# Designing a minibinder against an SMI1 / KNR4 family protein

The target is a bacterial SMI1 / KNR4 family protein.

Target sequence: MISQETMNLLIKYFQDYPEFKGIPASSEEIKHAENILGIKFHDDYIEFIKKFGGASAGLDIHAFHNSTLIGKETVIELTQGFQKLLELYEQPMNKLYAISDDGSGNPILMDQQGHIFIYYHDSSEMEMLYESLENLFKETLLGE

Starting binder sequence: SEEERELFREVAVELLLAKNRVSDRLRENYEEFREDPELYAEFMEAYRRIKRLLNRLWRVFPAEGKEEELEELKEEAREIIEEVKEMERELR

The two are predicted to dock like this:
Amino acid sequence: MISQETMNLLIKYFQDYPEFKGIPASSEEIKHAENILGIKFHDDYIEFIKKFGGASAGLDIHAFHNSTLIGKETVIELTQGFQKLLELYEQPMNKLYAISDDGSGNPILMDQQGHIFIYYHDSSEMEMLYESLENLFKETLLGE
Amino acid sequence: SEEERELFREVAVELLLAKNRVSDRLRENYEEFREDPELYAEFMEAYRRIKRLLNRLWRVFPAEGKEEELEELKEEAREIIEEVKEMERELR
Repeated sequence: MISQETMNLLIKYFQDYPEFKGIPASSEEIKHAENILGIKFHDDYIEFIKKFGGASAGLDIHAFHNSTLIGKETVIELTQGFQKLLELYEQPMNKLYAISDDGSGNPILMDQQGHIFIYYHDSSEMEMLYESLENLFKETLLGE
Repeated sequence: SEEERELFREVAVELLLAKNRVSDRLRENYEEFREDPELYAEFMEAYRRIKRLLNRLWRVFPAEGKEEELEELKEEAREIIEEVKEMERELR
């Protein structure tokens, strides 16, 4: 669960800048995506996209109906792109989904514990960027 | 102040649109970038610079008492946007 303090900050941020959020995701869209991708989204990601949709808050976080100010790819499309990349390099990875990218073809992923990684396709290495969405928002919007 | 909040919005919109613009060019021109790695590196560096400016901007939220920082970010945003436009002329 995203803390109430962080959620209040996000609510204020998107009240000040409503053009940075998208259309809230429905439970039906979430279940559909989980079936297509063969994964389960983490509760923190679900909570975020159900309130703000695909939105820019420290990172461009993709969902189903993104703000016009971020890329239009859905989380389904980003994750399918990642899965195809894994097939090309014959690397087995399970239960990861792509919520963003770094603009150079390196997906930004989330796992079942809510950890956030970047996958470097050139070196086939993974690096943890944040322990959670909570940490991401604190480190970007709170300046730590 | 309201003026600072509006400046924050202005810079954020410009940087996000610039980031999307560079990302679109990277996707649309894959074949040309394969044949011109120096130009590819220029576009990648522009993308990274925009991301660094966005990171600096986000740390300014809630944009109170930060007018000098916001004005600096605005100028840097304008510079990178003009640089991107110039680089796009090399795509053909």

All structures and binding effects described here are predictions; none is measured.

## Around target Tyr17 and Leu69

Round 1 applies p.Arg5Lys + p.Val13Thr + p.Tyr47Ser + p.Phe61Tyr to the starting binder, the first template. In its first helix, Arg5 touches target Asp16 and Tyr17, and Val13 touches target Phe20 and Leu69. Tyr47, in the second helix, covers target Asp102 and Gly103, while loop residue Phe61 meets target Leu9, Lys12, Tyr13 and Tyr17. At first pass, the combination seems to help predicted binding, and it becomes the template.

Binder Ser47 hydrogen bonds to target Ser104 and the Gly103 backbone, and Tyr61 to target Asp16. These polar contacts may outweigh the packing lost at binder positions 5 and 13, although no single mutation can be credited.

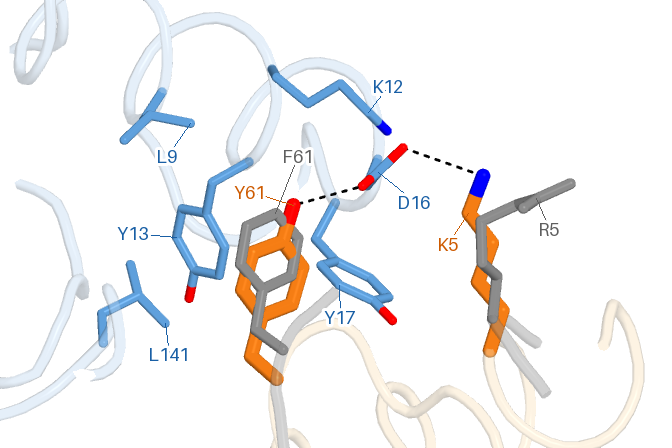
The sites of p.Phe61Tyr and p.Arg5Lys, with old side chains gray, new ones orange, and target residues including Tyr13, Asp16 and Tyr17 blue. These views use one predicted model apiece and draw its polar contacts as dashes; some don't hold up in repeat predictions, and the text doesn't count them.

Round 2 makes p.Lys5Arg + p.Leu16Ile + p.Ser47Glu + p.Trp58Lys. In the template, the Lys5 backbone bonds to target Tyr17, Leu16 touches target Phe20, Ser56 and Leu69, Ser47 bonds to target Gly103 and Ser104, and Trp58 rests against target Tyr13, Ser56, Gly58 and Leu141. Relative to the template, the set is predicted to be detrimental to binding and is dropped.

The binder docks differently. Its Arg5 and Lys58 form salt bridges with target Glu19 and Asp60, but Glu47 approaches target Glu73. Repulsion and loss of the broad indole surface may both contribute.

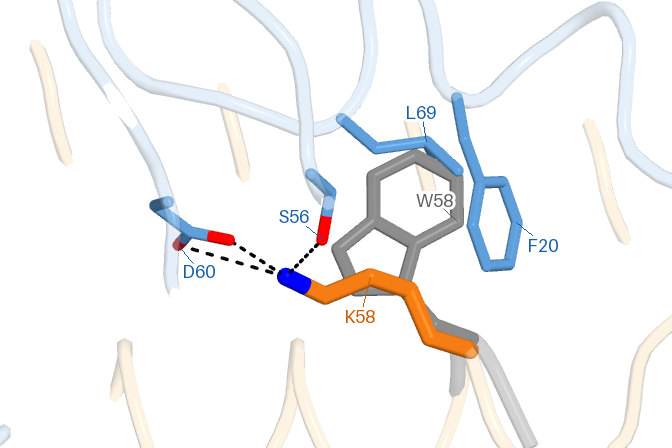
The p.Trp58Lys site near target Phe20, Ser56, Asp60 and Leu69, with the old binder laid onto the new pose.

Round 3 introduces p.Arg9Tyr + p.Leu17Met + p.Lys19Arg + p.Arg27Phe. Binder Arg9, Lys19 and Arg27 pair with target Glu19, Asp60 and Glu73, respectively. Arg9 also bonds to the target Asp16 backbone, and Leu17 touches target Leu69. The modelled mutant looks like a step backward, so the template stands.

Binder Arg19 preserves its salt bridge, but Tyr9 offers only packing, and Met17 and Phe27 make no lasting contact. Uncharged rings probably suit these acidic partners less well than arginine.

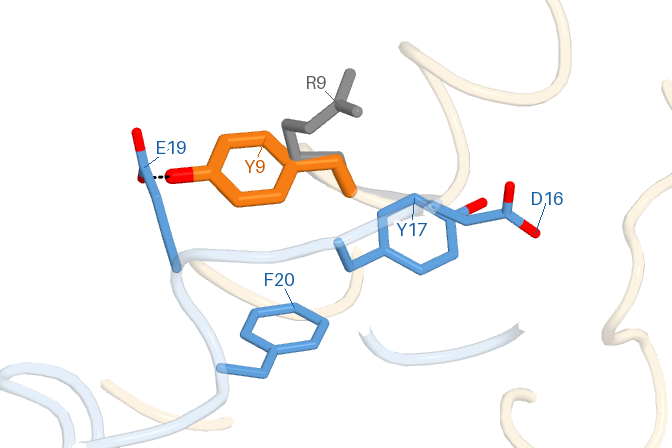
The p.Arg9Tyr site beside target Asp16, Tyr17, Glu19 and Phe20.

Round 4 combines p.Arg9Phe + p.Ala12Val + p.Thr13Ser + p.Tyr61Phe. Binder Arg9 and Tyr61 both bond to target Asp16, while Ala12 and Thr13 touch target Phe20 and Leu69. The bottom line is much poorer predicted binding, and nothing is kept.

The mutant cannot be placed reliably on the target. Phenylalanine side chains cannot supply either hydrogen bond, but that explanation remains conjecture.

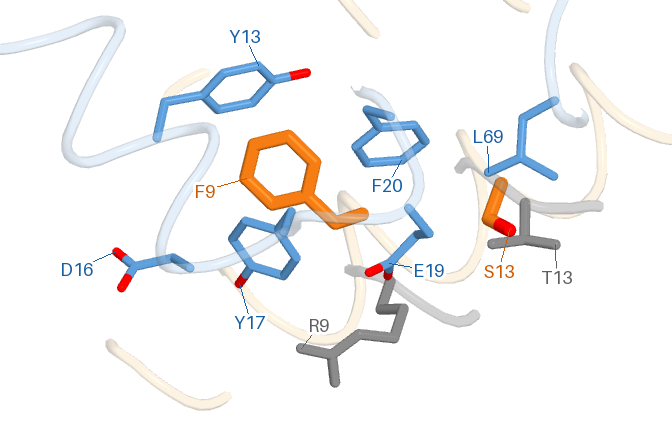
The p.Arg9Phe and p.Thr13Ser sites with target Asp16, Glu19, Phe20 and Leu69.

Round 5 tests p.Arg9Leu + p.Thr13Trp + p.Arg27Tyr + p.Lys51Arg. The original residues contact target Glu19, Leu69, Glu73 and Asp102, respectively. On a quick reading, the set seems to hurt predicted binding greatly and is discarded.

Binder Leu9 and Trp13 still pack against the target, but Tyr27 disengages and Arg51 only grazes it. Binder Leu16 and Leu17 also leave target Leu69. Lost salt bridges and crowding by tryptophan are plausible causes.

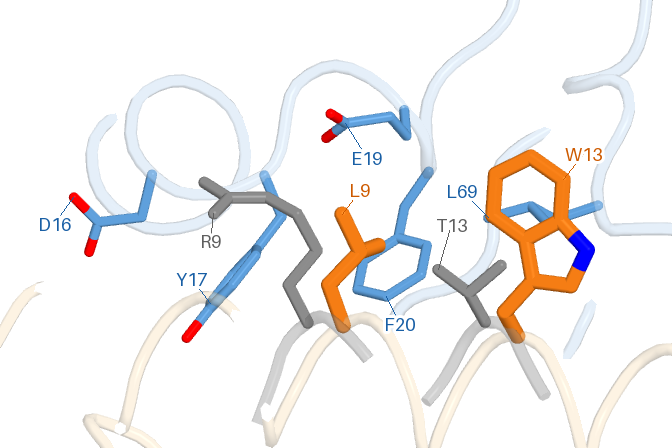
The p.Arg9Leu and p.Thr13Trp sites with target Tyr17, Glu19, Phe20 and Leu69.

Round 6 makes p.Phe8Lys + p.Thr13Gln + p.Leu17Met. Binder Phe8 lies against target Tyr17, and the other two against target Leu69. The set is expected to be strongly detrimental to binding, leaving the template unchanged.

Binder Lys8 still reaches target Tyr17, but Gln13 only brushes target Leu69 and Met17 loses contact. Longer, flexible side chains may cover this nonpolar surface less securely.

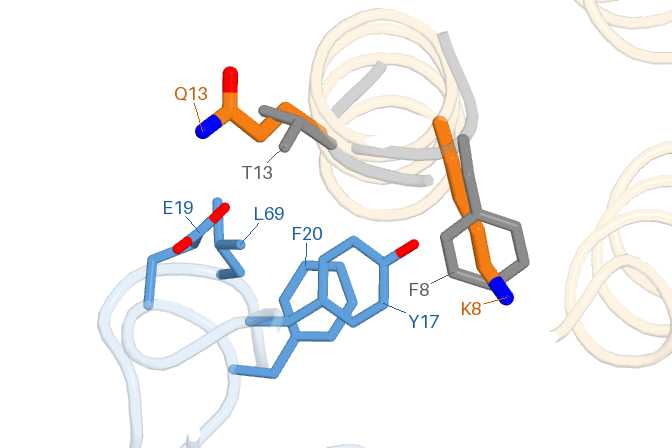
The p.Phe8Lys and p.Thr13Gln sites with target Tyr17, Phe20 and Leu69.

## The loops at target Asp60 and Gly71

Round 7 introduces p.Phe8Tyr + p.Asn20Tyr + p.Met44His. Binder Phe8 touches target Tyr17, Asn20 bonds to the backbones of target Leu69 and Gly71, and Met44 touches target Ser104. In the prediction, this mutant looks like an improvement, and it becomes the template.

Binder Tyr8 hydrogen bonds to target Tyr13, Tyr20 to target Asp60 and His62, and His44 to target Ser104. Binder Lys19 gains a bond to the target Asp101 backbone. Each new ring both packs and hydrogen bonds, which probably suits these partly polar surfaces, though their separate contributions are unknown.

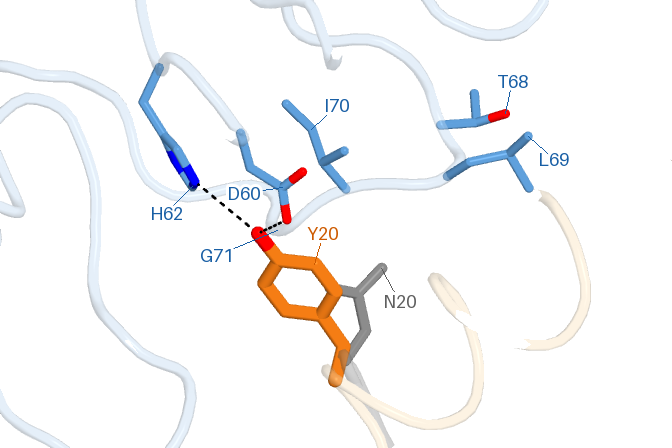
The p.Asn20Tyr site among target Asp60, His62, Ile70 and Gly71.

Round 8 combines p.Lys5Met + p.Arg9Phe + p.Tyr20Phe + p.His44Phe. In this template, Lys5 and Arg9 form salt bridges with target Asp16 and Glu19, Tyr20 bonds to target Asp60 and His62, and His44 to target Ser104. The net result is far poorer computed binding, and the set is dropped.

The binder shifts. All the replacements still pack, but the polar side-chain bonds vanish, suggesting that nonpolar contact cannot stand in for them.

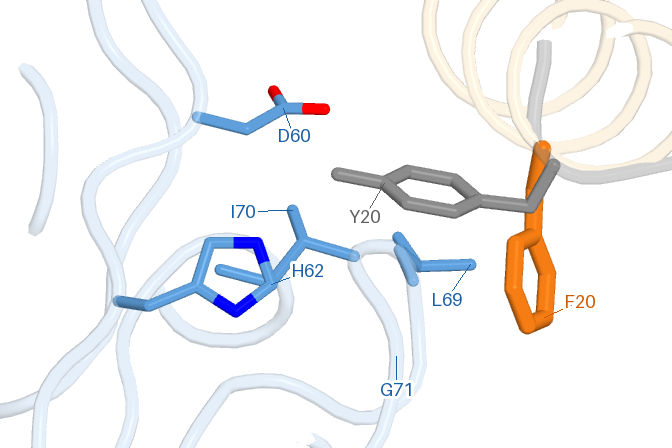
The p.Tyr20Phe site with target Asp60, His62 and Gly71.

Round 9 tests p.Ala12Phe + p.Leu16Phe + p.Tyr20Trp + p.Tyr40Arg. Binder Ala12 and Leu16 meet target Phe20, Tyr20 bonds to target Asp60 and His62, and Tyr40 skims target His121 and Asp122. The set seems to hurt modelled binding badly and is not retained.

Both new phenylalanines reach target Leu69, while binder Thr13 and Leu17 lose it. Binder Trp20 bonds to that leucine's backbone instead of its former partners, and Arg40 finds no stable partner. The added bulk may disturb how the first helix sits.

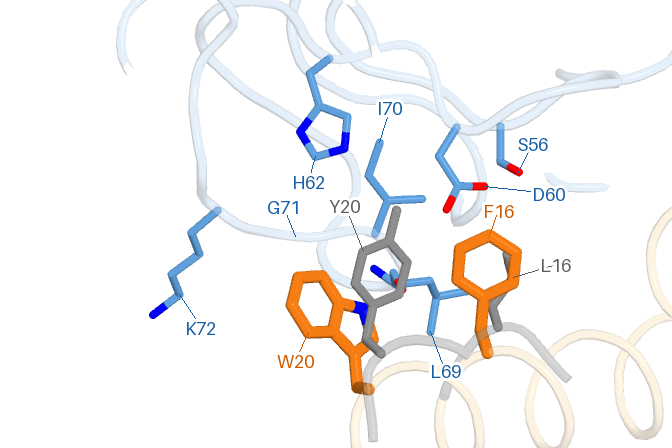
The p.Tyr20Trp and p.Leu16Phe sites with target Ser56, Asp60, His62, Leu69 and Ile70.

Round 10 makes p.Tyr8Leu + p.Ala12Pro + p.Tyr20Phe. The binder's two tyrosines bond to target Tyr13, Asp60 and His62, and Ala12 touches target Phe20. Compared with the template, which stays, the set is predicted to be highly detrimental to binding.

No dependable complex emerges. Proline lacks the backbone hydrogen a helix needs, so distortion may compound the loss of both hydroxyls.

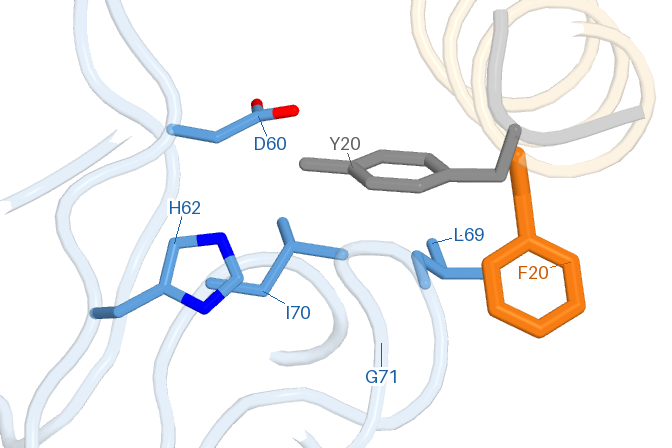
The p.Tyr20Phe site beside target Asp60, His62, Leu69 and Ile70.

Round 11 introduces p.Lys5Met + p.Tyr20Phe + p.Ser47Glu + p.Tyr61Trp. Binder Lys5 and Tyr61 engage target Asp16, Tyr20 engages target Asp60 and His62, and Ser47 engages target Gly103 and Ser104. The computed mutant looks like a long step backward and is set aside.

Binder Trp61 retains the bond to target Asp16, but Met5 loses the salt bridge. Binder Phe20 and Glu47 merely lean on target Gly71 and Gly103, so missing polar bonds are again a likely cause.

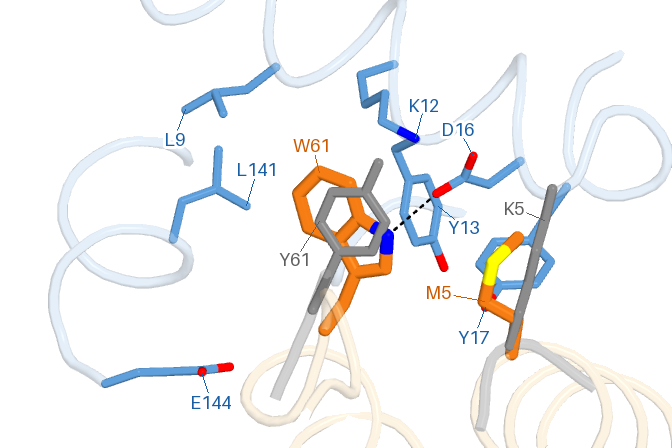
The p.Tyr61Trp and p.Lys5Met sites with target Lys12, Tyr13, Asp16 and Tyr17.

## The acidic patches at target Glu19 and Asp60

Round 12 combines p.Arg9Gln + p.Ser23Tyr + p.Tyr40Gln + p.Arg59Tyr. Binder Arg9 engages target Asp16 and Glu19, Ser23 touches target Gly103, Tyr40 grazes target His121 and Asp122, and Arg59 bonds to the target Glu139 backbone. Overall, predicted binding is much poorer, and the template stands.

Binder Gln9 hydrogen bonds to target Glu19 but misses Asp16. Tyr23 scarcely reaches target Glu73, Gln40 stays clear, and Tyr59 rests on target Gly143. Losing the arginines' salt bridge and backbone bonds may explain the decline.

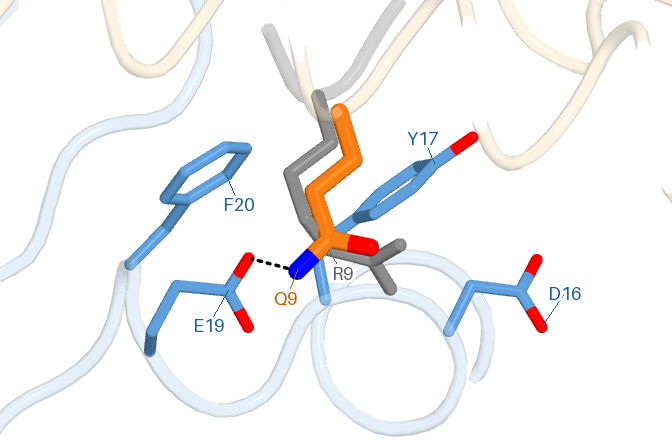
The p.Arg9Gln site with target Asp16, Tyr17 and Glu19.

Round 13 tests p.Arg9Glu + p.Lys19Gly + p.Tyr40His. Binder Arg9 and Lys19 pair with target Glu19 and Asp60, while Tyr40 lies at the fringe by target His121. At a glance, the set seems to hurt predicted binding severely and is discarded.

Binder Glu9 faces the like charge of target Glu19, Gly19 and His40 lack lasting contacts, and Tyr20 loses its hydrogen bonds. A new salt bridge from binder Lys51 to target Asp60 apparently cannot compensate.

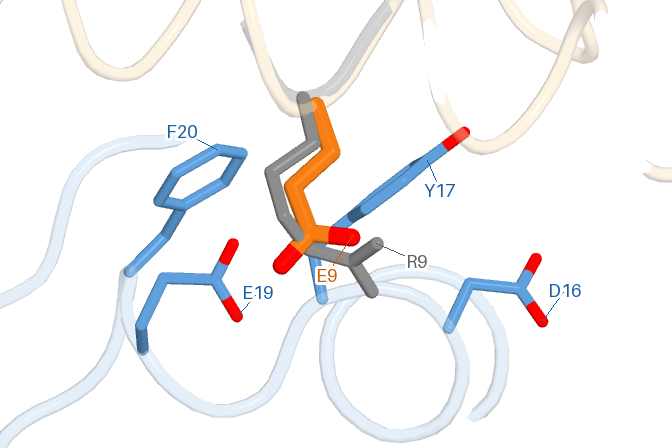
The p.Arg9Glu site with target Asp16, Tyr17 and Glu19.

Round 14 makes p.Lys5Trp + p.Ala12Thr + p.Tyr20Lys. Binder Lys5 pairs with target Asp16, Ala12 touches target Phe20, and Tyr20 bonds to target Asp60 and His62. The prediction is that this set is detrimental to binding, and it is not carried forward.

Binder Trp5 packs against target Tyr17 without a salt bridge, and Thr12 still meets target Phe20. Binder Lys20 touches only target Ile70, suggesting that a positive charge cannot replace the hydroxyl that tyrosine's ring holds in position.

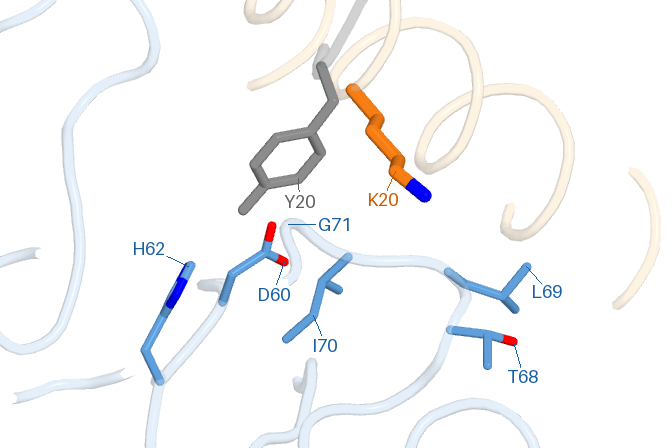
The p.Tyr20Lys site with target Asp60, His62 and Ile70.

Round 15 introduces p.Arg9Asn + p.Ser23Thr + p.His44Ser + p.Tyr61Leu. Binder Arg9 and Tyr61 bond to target Asp16, Ser23 touches target Gly103, and His44 bonds to target Ser104. Frankly, the modelled mutant looks like a major step backward, and the template remains.

Its position on the target is uncertain. The shorter side chains at binder positions 9, 44 and 61 may fail to reach their partners.

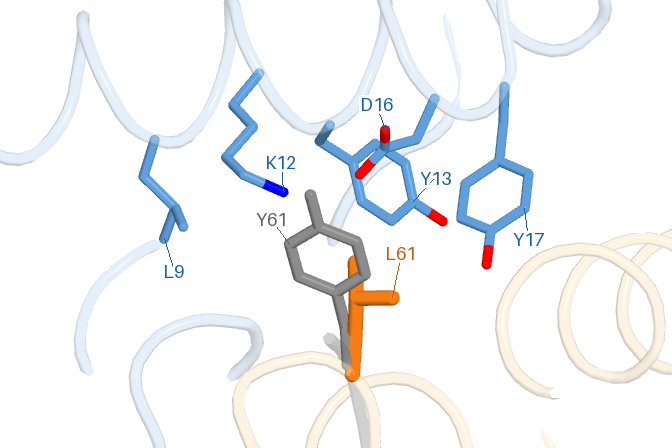
The p.Tyr61Leu site near target Leu9, Tyr13, Asp16 and Tyr17, with the variant laid onto the template's pose.

## The aromatic surface at target Tyr13 and Phe20

Round 16 combines p.Tyr8Leu + p.Arg9Lys + p.Ala12Val. Binder Tyr8 contacts target Tyr13 and Tyr17, Arg9 engages target Asp16 and Glu19, and Ala12 touches target Phe20. The upshot is much poorer predicted binding, and nothing is kept.

Binder Leu8 loses target Tyr13, while Val12 still meets target Phe20. Binder Lys9 keeps the salt bridge but not the bond to the target Asp16 backbone. Arginine may therefore supply more than charge, although the accompanying mutations could also be responsible.

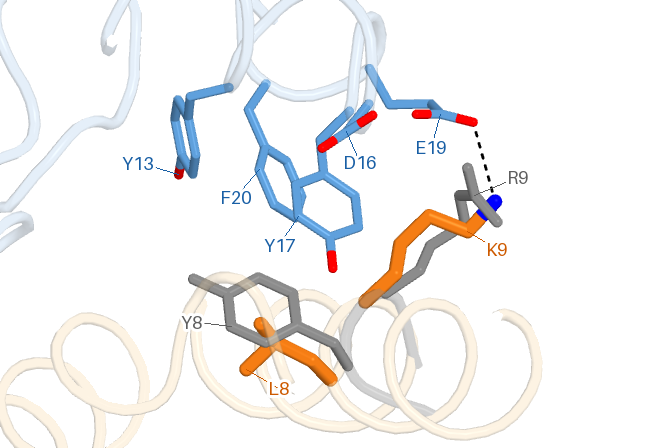
The p.Arg9Lys and p.Tyr8Leu sites with target Tyr13, Asp16, Tyr17 and Glu19.

Round 17 tests p.Lys5Val + p.Leu16Phe + p.Leu26Ile + p.Ala63Arg. Binder Lys5 pairs with target Asp16, Leu16 touches target Phe20 and Ser56, Leu26 touches target Ser104, and loop residue Ala63 brushes target Tyr17. The set seems to hurt computed binding greatly and is dropped.

Without a trustworthy complex, contacts cannot explain this result. One possibility is that valine and isoleucine, which branch near the backbone, destabilize the first helix.

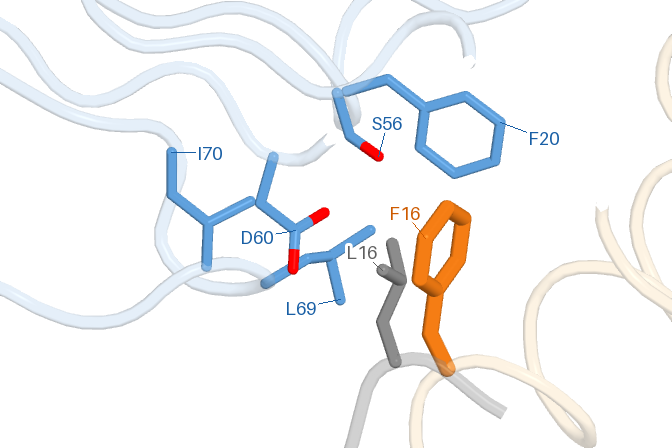
The p.Leu16Phe site with target Phe20, Ser56 and Leu69.

Round 18 makes p.Lys5Leu + p.Tyr8Phe + p.Ala12Pro + p.Trp58Leu. The first three original residues contact target Asp16, Tyr13 and Phe20, respectively, and binder Trp58 covers target Ala57, Gly58 and Leu141. The set is expected to be very detrimental to binding, so the template stays.

No reliable placement is found. A proline within the helix could be to blame, as could the lost charge, hydroxyl or indole.

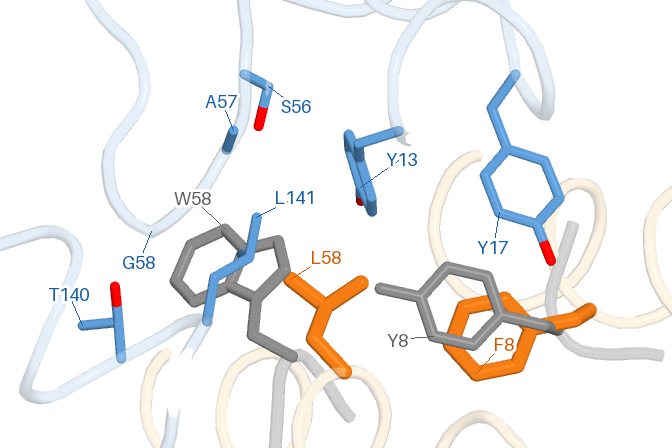
The p.Trp58Leu and p.Tyr8Phe sites near target Tyr13, Tyr17, Gly58 and Leu141, with the variant laid onto the template's pose.

Round 19 introduces p.Tyr8His + p.Leu16Phe + p.Lys19Ile. Binder Tyr8 bonds to target Tyr13, Leu16 touches target Phe20 and Ser56, and Lys19 engages target Asp60 and Asp101. In the prediction, the mutant looks like a large step backward and is discarded.

Its contacts are too uncertain to interpret. Isoleucine cannot form lysine's salt bridge, and phenylalanine at binder position 16 may be too bulky.

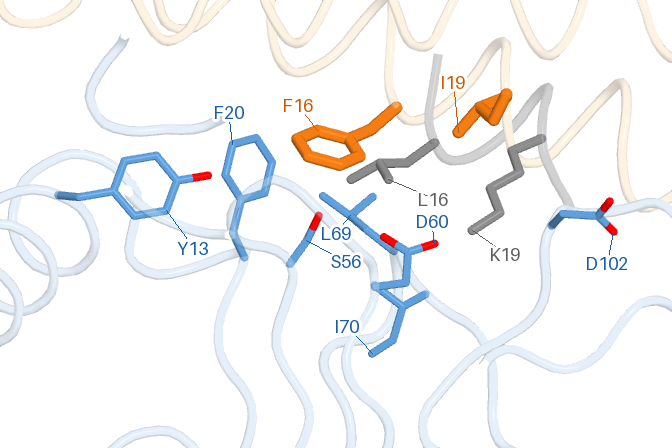
The p.Leu16Phe and p.Lys19Ile sites with target Phe20, Ser56, Asp60 and Asp102.

## The interface as a whole

The best design is the round 7 template, predicted to bind far better than the starting binder, with a confidently modelled interface. It carries p.Arg5Lys + p.Phe8Tyr + p.Val13Thr + p.Asn20Tyr + p.Met44His + p.Tyr47Ser + p.Phe61Tyr.

Final binder sequence: SEEEKELYREVATELLLAKYRVSDRLRENYEEFREDPELYAEFHEASRRIKRLLNRLWRVYPAEGKEEELEELKEEAREIIEEVKEMERELR

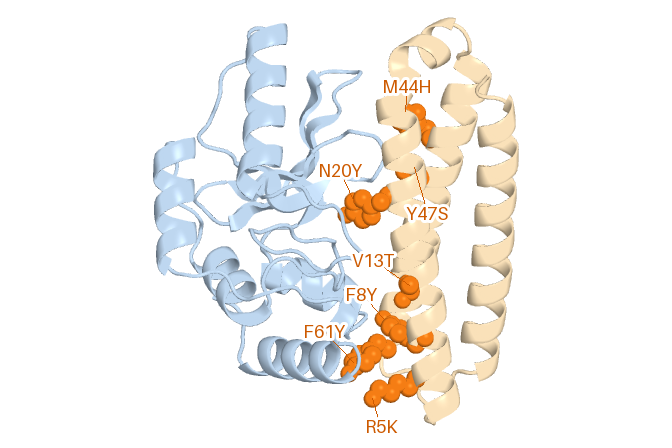
The whole final complex, with the target pale blue, the binder pale orange, and side chains that differ from the start as orange spheres.

Because mutations always come in groups, preferences at single positions are inferences. The predictions favor rings that both pack and hydrogen bond: binder Tyr8 against target Tyr13, Tyr20 against target Asp60 and His62, His44 against target Ser104, and Tyr61 against target Asp16. They also favor positive side chains opposite the target's acids, with binder Lys5, Arg9 and Lys19 facing target Asp16, Glu19 and Asp60.

Between these polar anchors, the favored binder uses small or moderate side chains, Ala12, Thr13, Leu16 and Leu17, over target Phe20 and Leu69. It places compact Ser47 beside target Gly103 and Ser104, and broad Trp58 over target Gly58 and Leu141. The predictions argue against acids at binder positions 9 and 47, proline or extra bulk at 12, phenylalanine at 16, and trading the polar anchors for side chains that only pack.